Changing a nanobody against a DUF1488 domain protein from Paraburkholderia

The target is a DUF1488 domain-containing protein from Paraburkholderia, and the sequence shown may be one domain of it. The binder is a nanobody, a single antibody domain that reaches its target mainly through three loops, CDR1, CDR2 and CDR3. Every structure and every binding effect described here is a model's prediction, not a laboratory result.

Target sequence: MLINFPSGPAFWTTNRTIAFAAFVDGVEVICELSLEAIEEHFGASRSRRDSMIAAFDRHRSRIEAVAQRVIPQRLAAGRCPLFSRDFY

Starting binder sequence: QVQLQESGGGLVQAGGSLRLSCAASGTNYRIPIMGWYRQAPGKQREWVAGILLSGDTEYADFVKGRFTISRDNAKNTVFLQMNSLKPEDTAVYYCNRVGATDDDPDNPWGKGTQVTVSS

Modelled complex:
């Protein structure tokens, strides 16, 4: 399974997540990182969009490394959710 | 293979509006993250706006408040409503999935649509 993460914008979603793209064997998938995980591990306020996006951008390589570990076991229907527990 | 066709560009006076369209054909697949990009002569292609399949949107700072991205998933089409246009918005506008590379063999770029804003 070949996983890579393109550069590109992160999206604050109505699902209370930050969404970003990954490619799994050349197929685009959506990773969705919970705002709880960002607040708990990256020092951002979930009530402020700018704070969440900035924290995501500052820690993007760490978040992508966690996503790379989790995708093989959690990818379903083109989506991979990430939770606070994935960062311990 | 997905084929992308941009349209709706043209010559417009500063302060005017244009609506760009991007039709995707050759597939029933709906690309999860679509984006609009622009490229002025001698500059690198730059991201303008993006939209998730869910409808959630994000914009580059230089276009916030002026442009609105939308999509019609039934028609596999993405739009860019451009208001309050400025001469610096003059560029060829492209659509593609977010993360497509310049020489991407699996996600080829379309011809783009020229937007020219006169003062």
């Amino acid at each position: 399974m070949l996983i890579n993460f393109p550069s590109g914008p992160a999206f604050w979603t109505t699902n209370r997540t930050i969404a970003f793209a990954a490619f799994v064997d050349g197929v685009e998938v959506i990773c969705e990182l919970s705002l709880e995980a960002i607040e708990e591990h990256f020092g951002a306020s979930r009530s402020r969009r700018d704070s969440m996006i900035a924290a995501f951008d500052r820690h993007r390589s760490r978040i992508e490394a966690v996503a790379q570990r989790v995708i093989p076991q959690r990818l379903a229907a083109g989506r991979c959710p990430l939770f606070s527990r994935d960062f311990y | 293979q997905v084929q992308l066709q941009e349209s709706g560009g043209g010559l417009v006076q500063a302060g005017g509006s244009l609506r760009l369209s991007c039709a995707a054909s050759g597939t029933n697949y709906r690309i999860p993250i679509m984006g609009w990009y622009r490229q002025a002569p001698g500059k690198q292609r730059e991201w303008v706006a993006g939209i998730l399949l869910s409808g959630d949107t994000e914009y580059a700072d230089f276009v916030k408040g002026r442009f609105t991205i939308s999509r019609d998933n039934a028609k596999n089409t993405v739009f860019l409503q451009m208001n309050s246009l400025k001469p610096e918005d003059t560029a060829v506008y492209y659509c593609n999935r977010v993360g497509a590379t310049d020489d991407d063999p699996d996600n080829p770029w379309g011809k783009g649509t020229q937007v020219t804003v006169s003062s």

Residues are numbered straight along each chain, not by an antibody scheme. The site on the target is largely a strand surface. F11, W12, T13, A19, A21, F23, V27, E28 and I30 lie in strands, the loops add P6, P9, A10, T14, N15 and G26, and one helix supplies R49. It is a mostly greasy patch with a negative charge at E28 and a positive one at R49.

In the starting model, the binder's CDR1 residues P32 and I33 cover target E28 and I30, and I33 also reaches F11 and A21. In CDR2, L52 sits against target F11, D56 holds T13 and T14, and E58 pairs with R49. In CDR3, R97 lies on target F23 and V98 on P9, which the framework residue W47 also covers. Each mutant below changes the best design so far.

1. With I31F in CDR1, the overall complex is predicted to be more tightly bound. Binder residue 31 lies at the edge of the site, where isoleucine makes only light contact with target E28, and phenylalanine does the same. The new side chain is larger and aromatic, but the contacts do not explain the gain. F31 is carried forward.

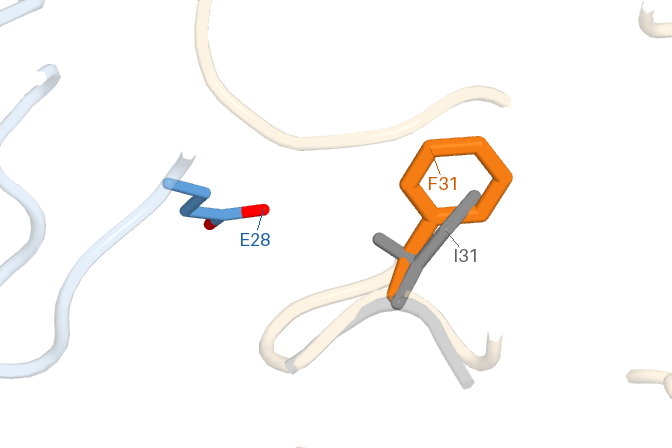
Close-up of I31F beside target residue E28, with the old side chain gray, the new one orange and the target blue. Dashes in these pictures mark polar contacts in a single prediction; a bond that most other predictions lack is treated as absent in the text.

2. The E58Y variant, changed in CDR2, is thought to leave this binder far less able to bind the target. E58 lies against target F11, hydrogen-bonds to the backbone of W12 and forms a salt bridge with R49. Tyrosine has no charge to offer R49 and is also bulkier; either could be the cause, and the model finds no reliable placement for the mutant. E58 stays.

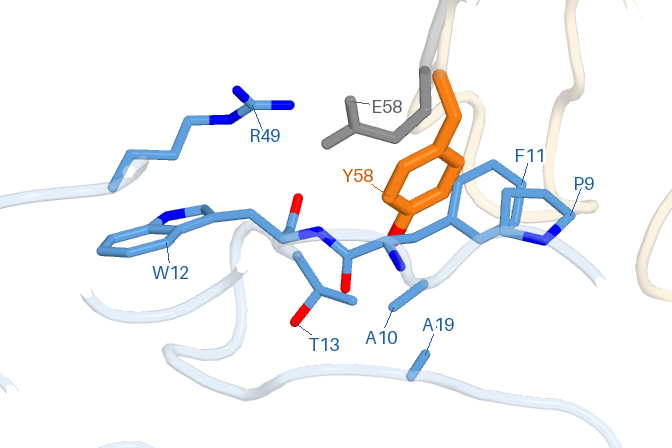
Close-up of E58Y, laid onto the earlier design's pose, with target residues P9, A10, F11, W12, T13, A19 and R49.

3. Provided G50V is present, the binder's hold on the target is predicted to loosen greatly. G50, in CDR2, only grazes target F11. Valine adds a side chain where there was none, and a likely reading is that this spot has no room for it. The mutant's pose is not predicted with confidence, so no new contacts can be described, and G50 is kept.

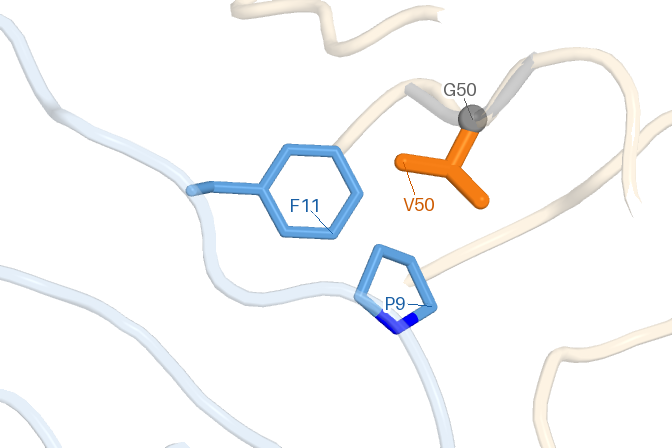
Close-up of G50V, laid onto the earlier design's pose, with target residues P9 and F11.

4. Binding verdict, S54N and E58A together in the binder: improved, by prediction. Both lie in CDR2. S54 has no steady contact with the target, while N54 lightly touches T14 and N15. A58 gives up the salt bridge to R49 and the hydrogen bond to the W12 backbone, keeping only its contact with F11. Binder D56 now also packs against T14. The two changes arrive together, so this mutant cannot say which one helps. Both join the best design so far.

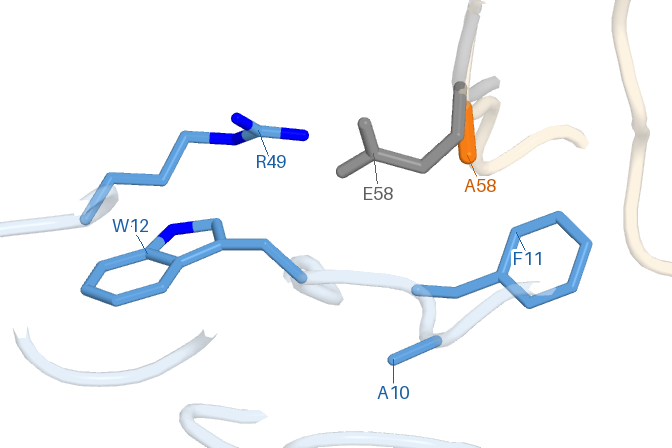
Close-up of E58A with target residues A10, F11, W12 and R49.

5. It is the L53I variant whose binding to the target is assessed here, and that binding is predicted to be stronger than that of the best design so far. L53, in CDR2, has no steady contact with the target, whereas I53 lightly touches I30. The two side chains are equally greasy and differ only in shape, so the small new contact between nonpolar groups may contribute. I53 is carried forward.

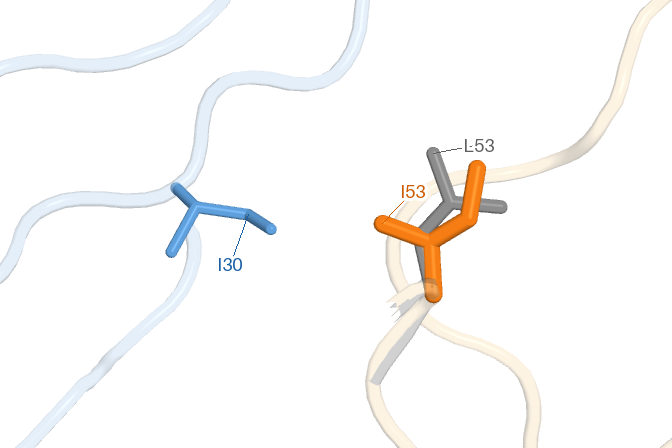
Close-up of L53I with target residue I30.

6. With R97Y in CDR3, the overall complex is predicted to be far more loosely bound. R97 lies against target F23 and E28 and forms a salt bridge with E28. Y97 keeps F23 but loses E28, although binder I33 moves onto E28 and gains a backbone hydrogen bond to it. The likely reason is charge: tyrosine cannot replace arginine's positive partner for a glutamate. R97 remains.

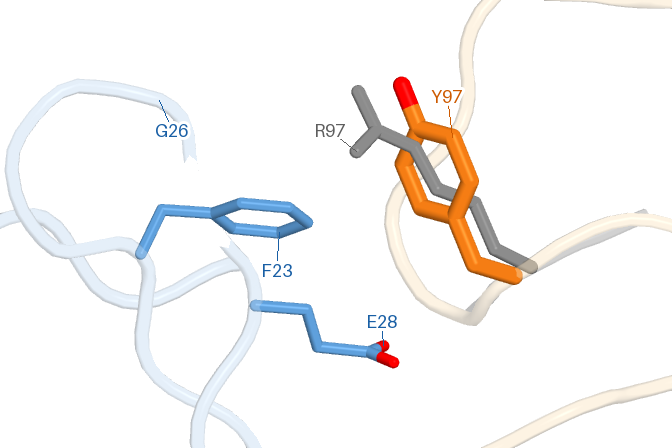
Close-up of R97Y with target residues F23, G26 and E28.

7. The Y29F variant, changed in CDR1, is thought to leave this binder less able to bind the target. Y29 hydrogen-bonds to target E28. Phenylalanine is the same ring without the hydroxyl, so it cannot make that bond, and F29 has no steady contact. Binder I33 gains packing on E28 while R97 loses it. The missing hydrogen bond is the probable cause, and Y29 is kept.

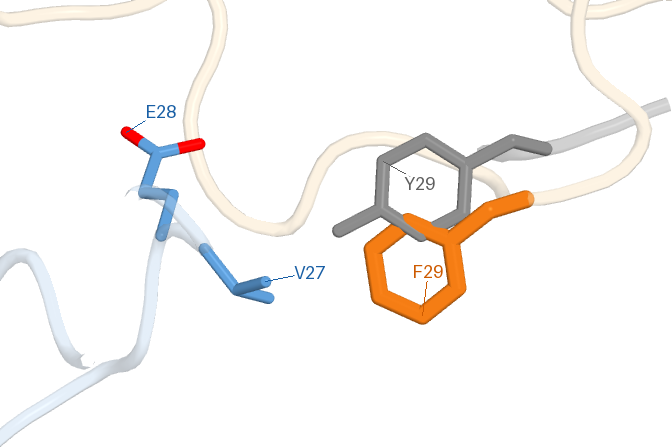
Close-up of Y29F with target residues V27 and E28.

8. Provided A58E is present, the binder's hold on the target is predicted to loosen greatly. This restores the starting residue in CDR2, with N54 and I53 in place. E58 recovers the salt bridge to target R49 and the hydrogen bond to the W12 backbone and still covers F11, while R97 loses its packing on E28. The contacts alone would suggest a gain. One possible reason for the drop is the cost of taking a charged group out of water. The result also suggests that alanine at 58 mattered to the earlier gain, though the share due to S54N stays unknown. A58 is retained.

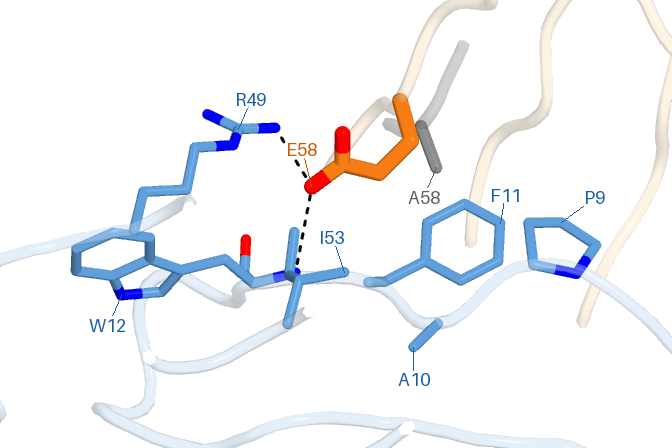
Close-up of A58E with target residues P9, A10, F11, W12, R49 and I53.

9. Binding verdict, A58W in the binder: much worsened, by prediction. A58 is a small residue resting on target F11. Tryptophan is aromatic and might seem suited to a greasy surface, but it is far larger than alanine, and the space here is probably too tight for it. The model gives no dependable pose for the mutant, and the best design so far keeps A58.

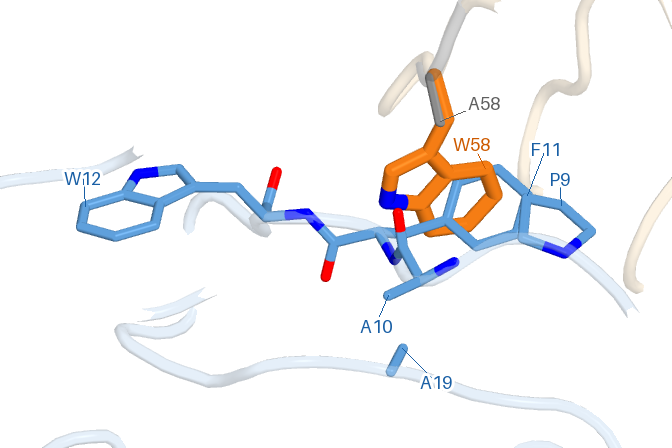
Close-up of A58W, laid onto the earlier design's pose, with target residues P9, A10, F11, W12 and A19.

10. It is the D56Q variant whose binding to the target is assessed here, and that binding is predicted to be far weaker than that of the best design so far. D56, in CDR2, packs against target T13 and T14 and hydrogen-bonds both to T14's side chain and to its backbone. Glutamine is also polar, but it is longer and uncharged, so it probably cannot take over the same role. Its placement is uncertain, and D56 stays.

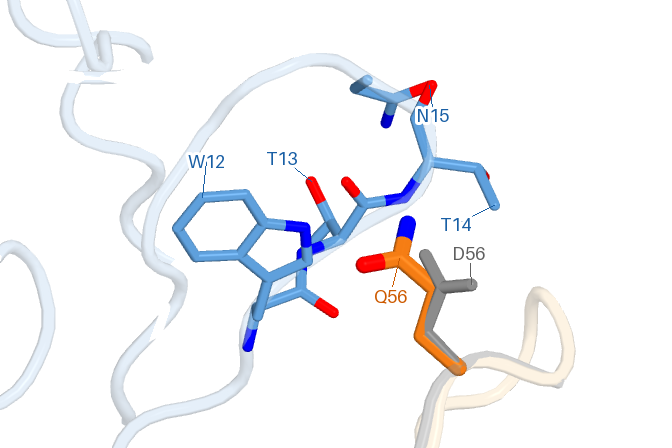
Close-up of D56Q, laid onto the earlier design's pose, with target residues W12, T13, T14 and N15.

11. With P32S in CDR1, the overall complex is predicted to be far more loosely bound. P32 covers target E28 and I30. S32 still covers I30 and adds two hydrogen bonds to E28, one from its side chain and one from its backbone, but it no longer packs on E28, and neither does R97. Serine is smaller and more polar, and the lost greasy cover may outweigh the new bonds. P32 is kept.

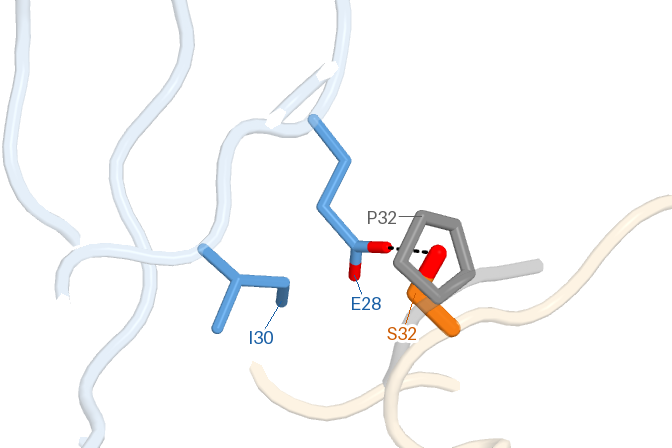
Close-up of P32S with target residues E28 and I30.

12. The L52I variant, changed in CDR2, is thought to leave this binder far less able to bind the target. Both leucine and isoleucine pack on target F11, and they match in size and greasiness. The only listed loss is R97's packing on E28. These contacts do not account for so large a drop; a difference in side-chain shape is possible but unproven. L52 remains.

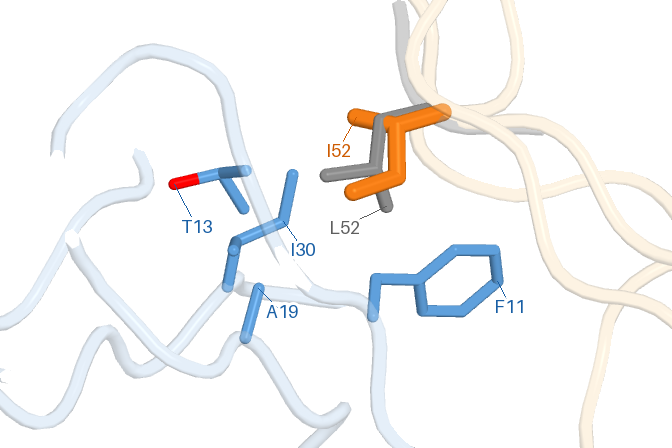
Close-up of L52I with target residues F11, T13, A19 and I30.

13. Provided I33A and D56I are present together, the binder's hold on the target is predicted to loosen greatly. I33, in CDR1, covers target F11, A21 and I30, and alanine has much less surface to offer them. D56 holds T13 and T14, and isoleucine's side chain cannot form hydrogen bonds. Either loss could matter, and this mutant does not separate them. Its pose is not reliable, and neither change is carried forward.

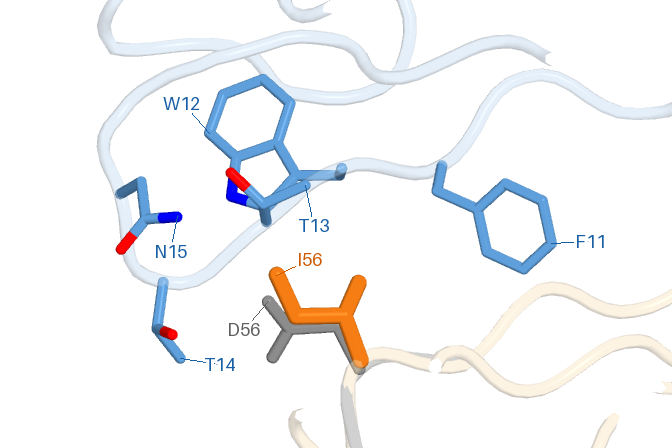
Close-up of D56I, laid onto the earlier design's pose, with target residues F11, W12, T13, T14 and N15.

14. Binding verdict, G99L in the binder: steady, by prediction. G99, in CDR3, lightly touches target P6 and F23, and L99 does no more. Around it, V98 gains packing on P6 and F23, I33 trades I30 for E28, and R97 loses its packing on E28. These gains and losses may roughly cancel. With no advantage shown, the best design so far keeps G99.

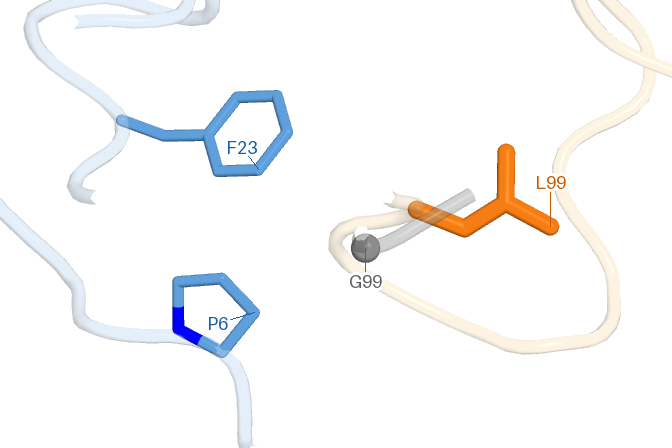
Close-up of G99L with target residues P6 and F23.

15. It is the D56Y variant whose binding to the target is assessed here, and that binding is predicted to be far weaker than that of the best design so far. D56 again starts with its packing on target T13 and T14 and its hydrogen bonds to T14. Tyrosine can hydrogen-bond, but it is much larger and has no charge, so it is probably a poor substitute for the short acid. No trustworthy pose emerges, and D56 stays.

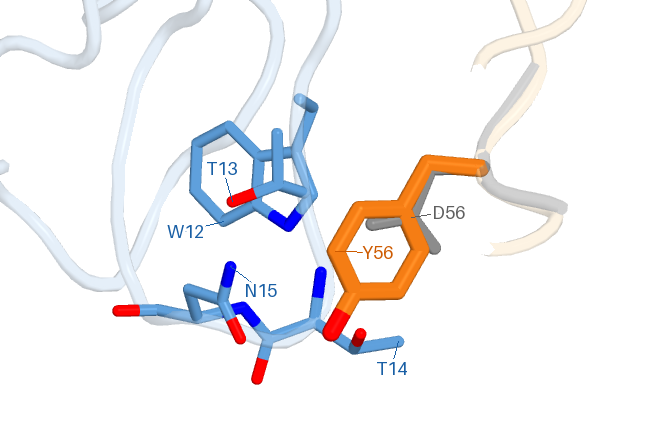
Close-up of D56Y, laid onto the earlier design's pose, with target residues W12, T13, T14 and N15.

16. With Y29L in CDR1, the overall complex is predicted to be more loosely bound. Leucine is greasy but has no hydroxyl, so the hydrogen bond from Y29 to target E28 disappears and L29 has no steady contact. As with phenylalanine at this position, I33 gains packing on E28 and R97 loses it. The lost hydrogen bond is again the likely reason, and Y29 is kept.

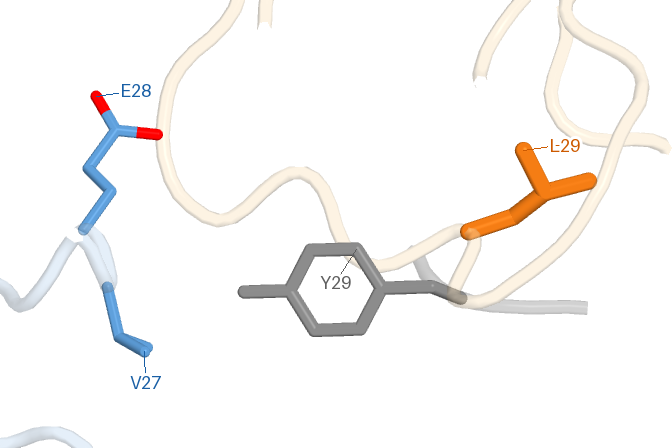
Close-up of Y29L with target residues V27 and E28.

The overall best design therefore carries I31F, L53I, S54N and E58A, and it is predicted to bind far better than the start.

Final binder sequence: QVQLQESGGGLVQAGGSLRLSCAASGTNYRFPIMGWYRQAPGKQREWVAGILINGDTAYADFVKGRFTISRDNAKNTVFLQMNSLKPEDTAVYYCNRVGATDDDPDNPWGKGTQVTVSS

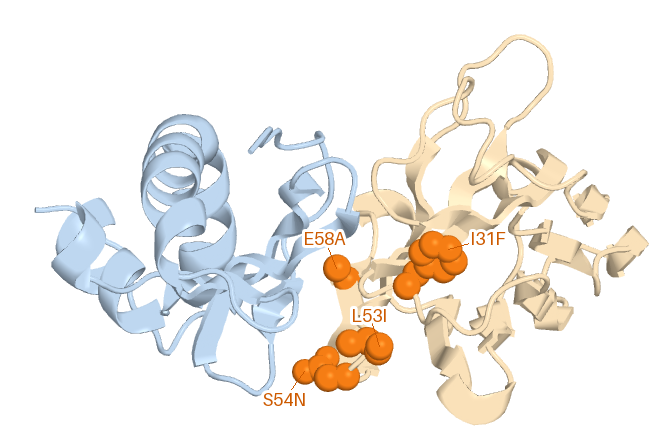
The whole final complex, with the target pale blue, the binder pale orange and the side chains that differ from the start shown as orange spheres.

What this target wants from a binder, as far as the predictions go, is greasy cover over its strands with a few well-placed polar groups. Target E28 favors a positive partner and a hydroxyl: arginine at binder position 97 and tyrosine at 29 serve it, and no replacement tried at either does as well. Target T13 and T14 favor a short acid at position 56, where glutamine and tyrosine are both predicted to fail badly. Isoleucine there fares no better, though it was tried only alongside I33A.

Around target F11, the predictions favor leucine at 52 and a small, nonpolar residue at 58. Glutamate, tyrosine and tryptophan at 58 all score far worse than the best design of their moment, even though glutamate makes more contacts than alanine. A salt bridge to R49 is therefore not a safe goal in itself. Proline at 32 suits E28 and I30 better than serine, and isoleucine at 33 offers broad greasy cover, though its own importance was never isolated. W47 rests on P9 but was not tested.

At the edges, phenylalanine at 31 and isoleucine at 53 are favored despite slight contacts, asparagine at 54 remains unproven on its own, and position 99 tolerates leucine without benefit. The main things to avoid are added bulk at 50 and 58, a charge at 58, and the loss of the polar groups at 29, 56 and 97.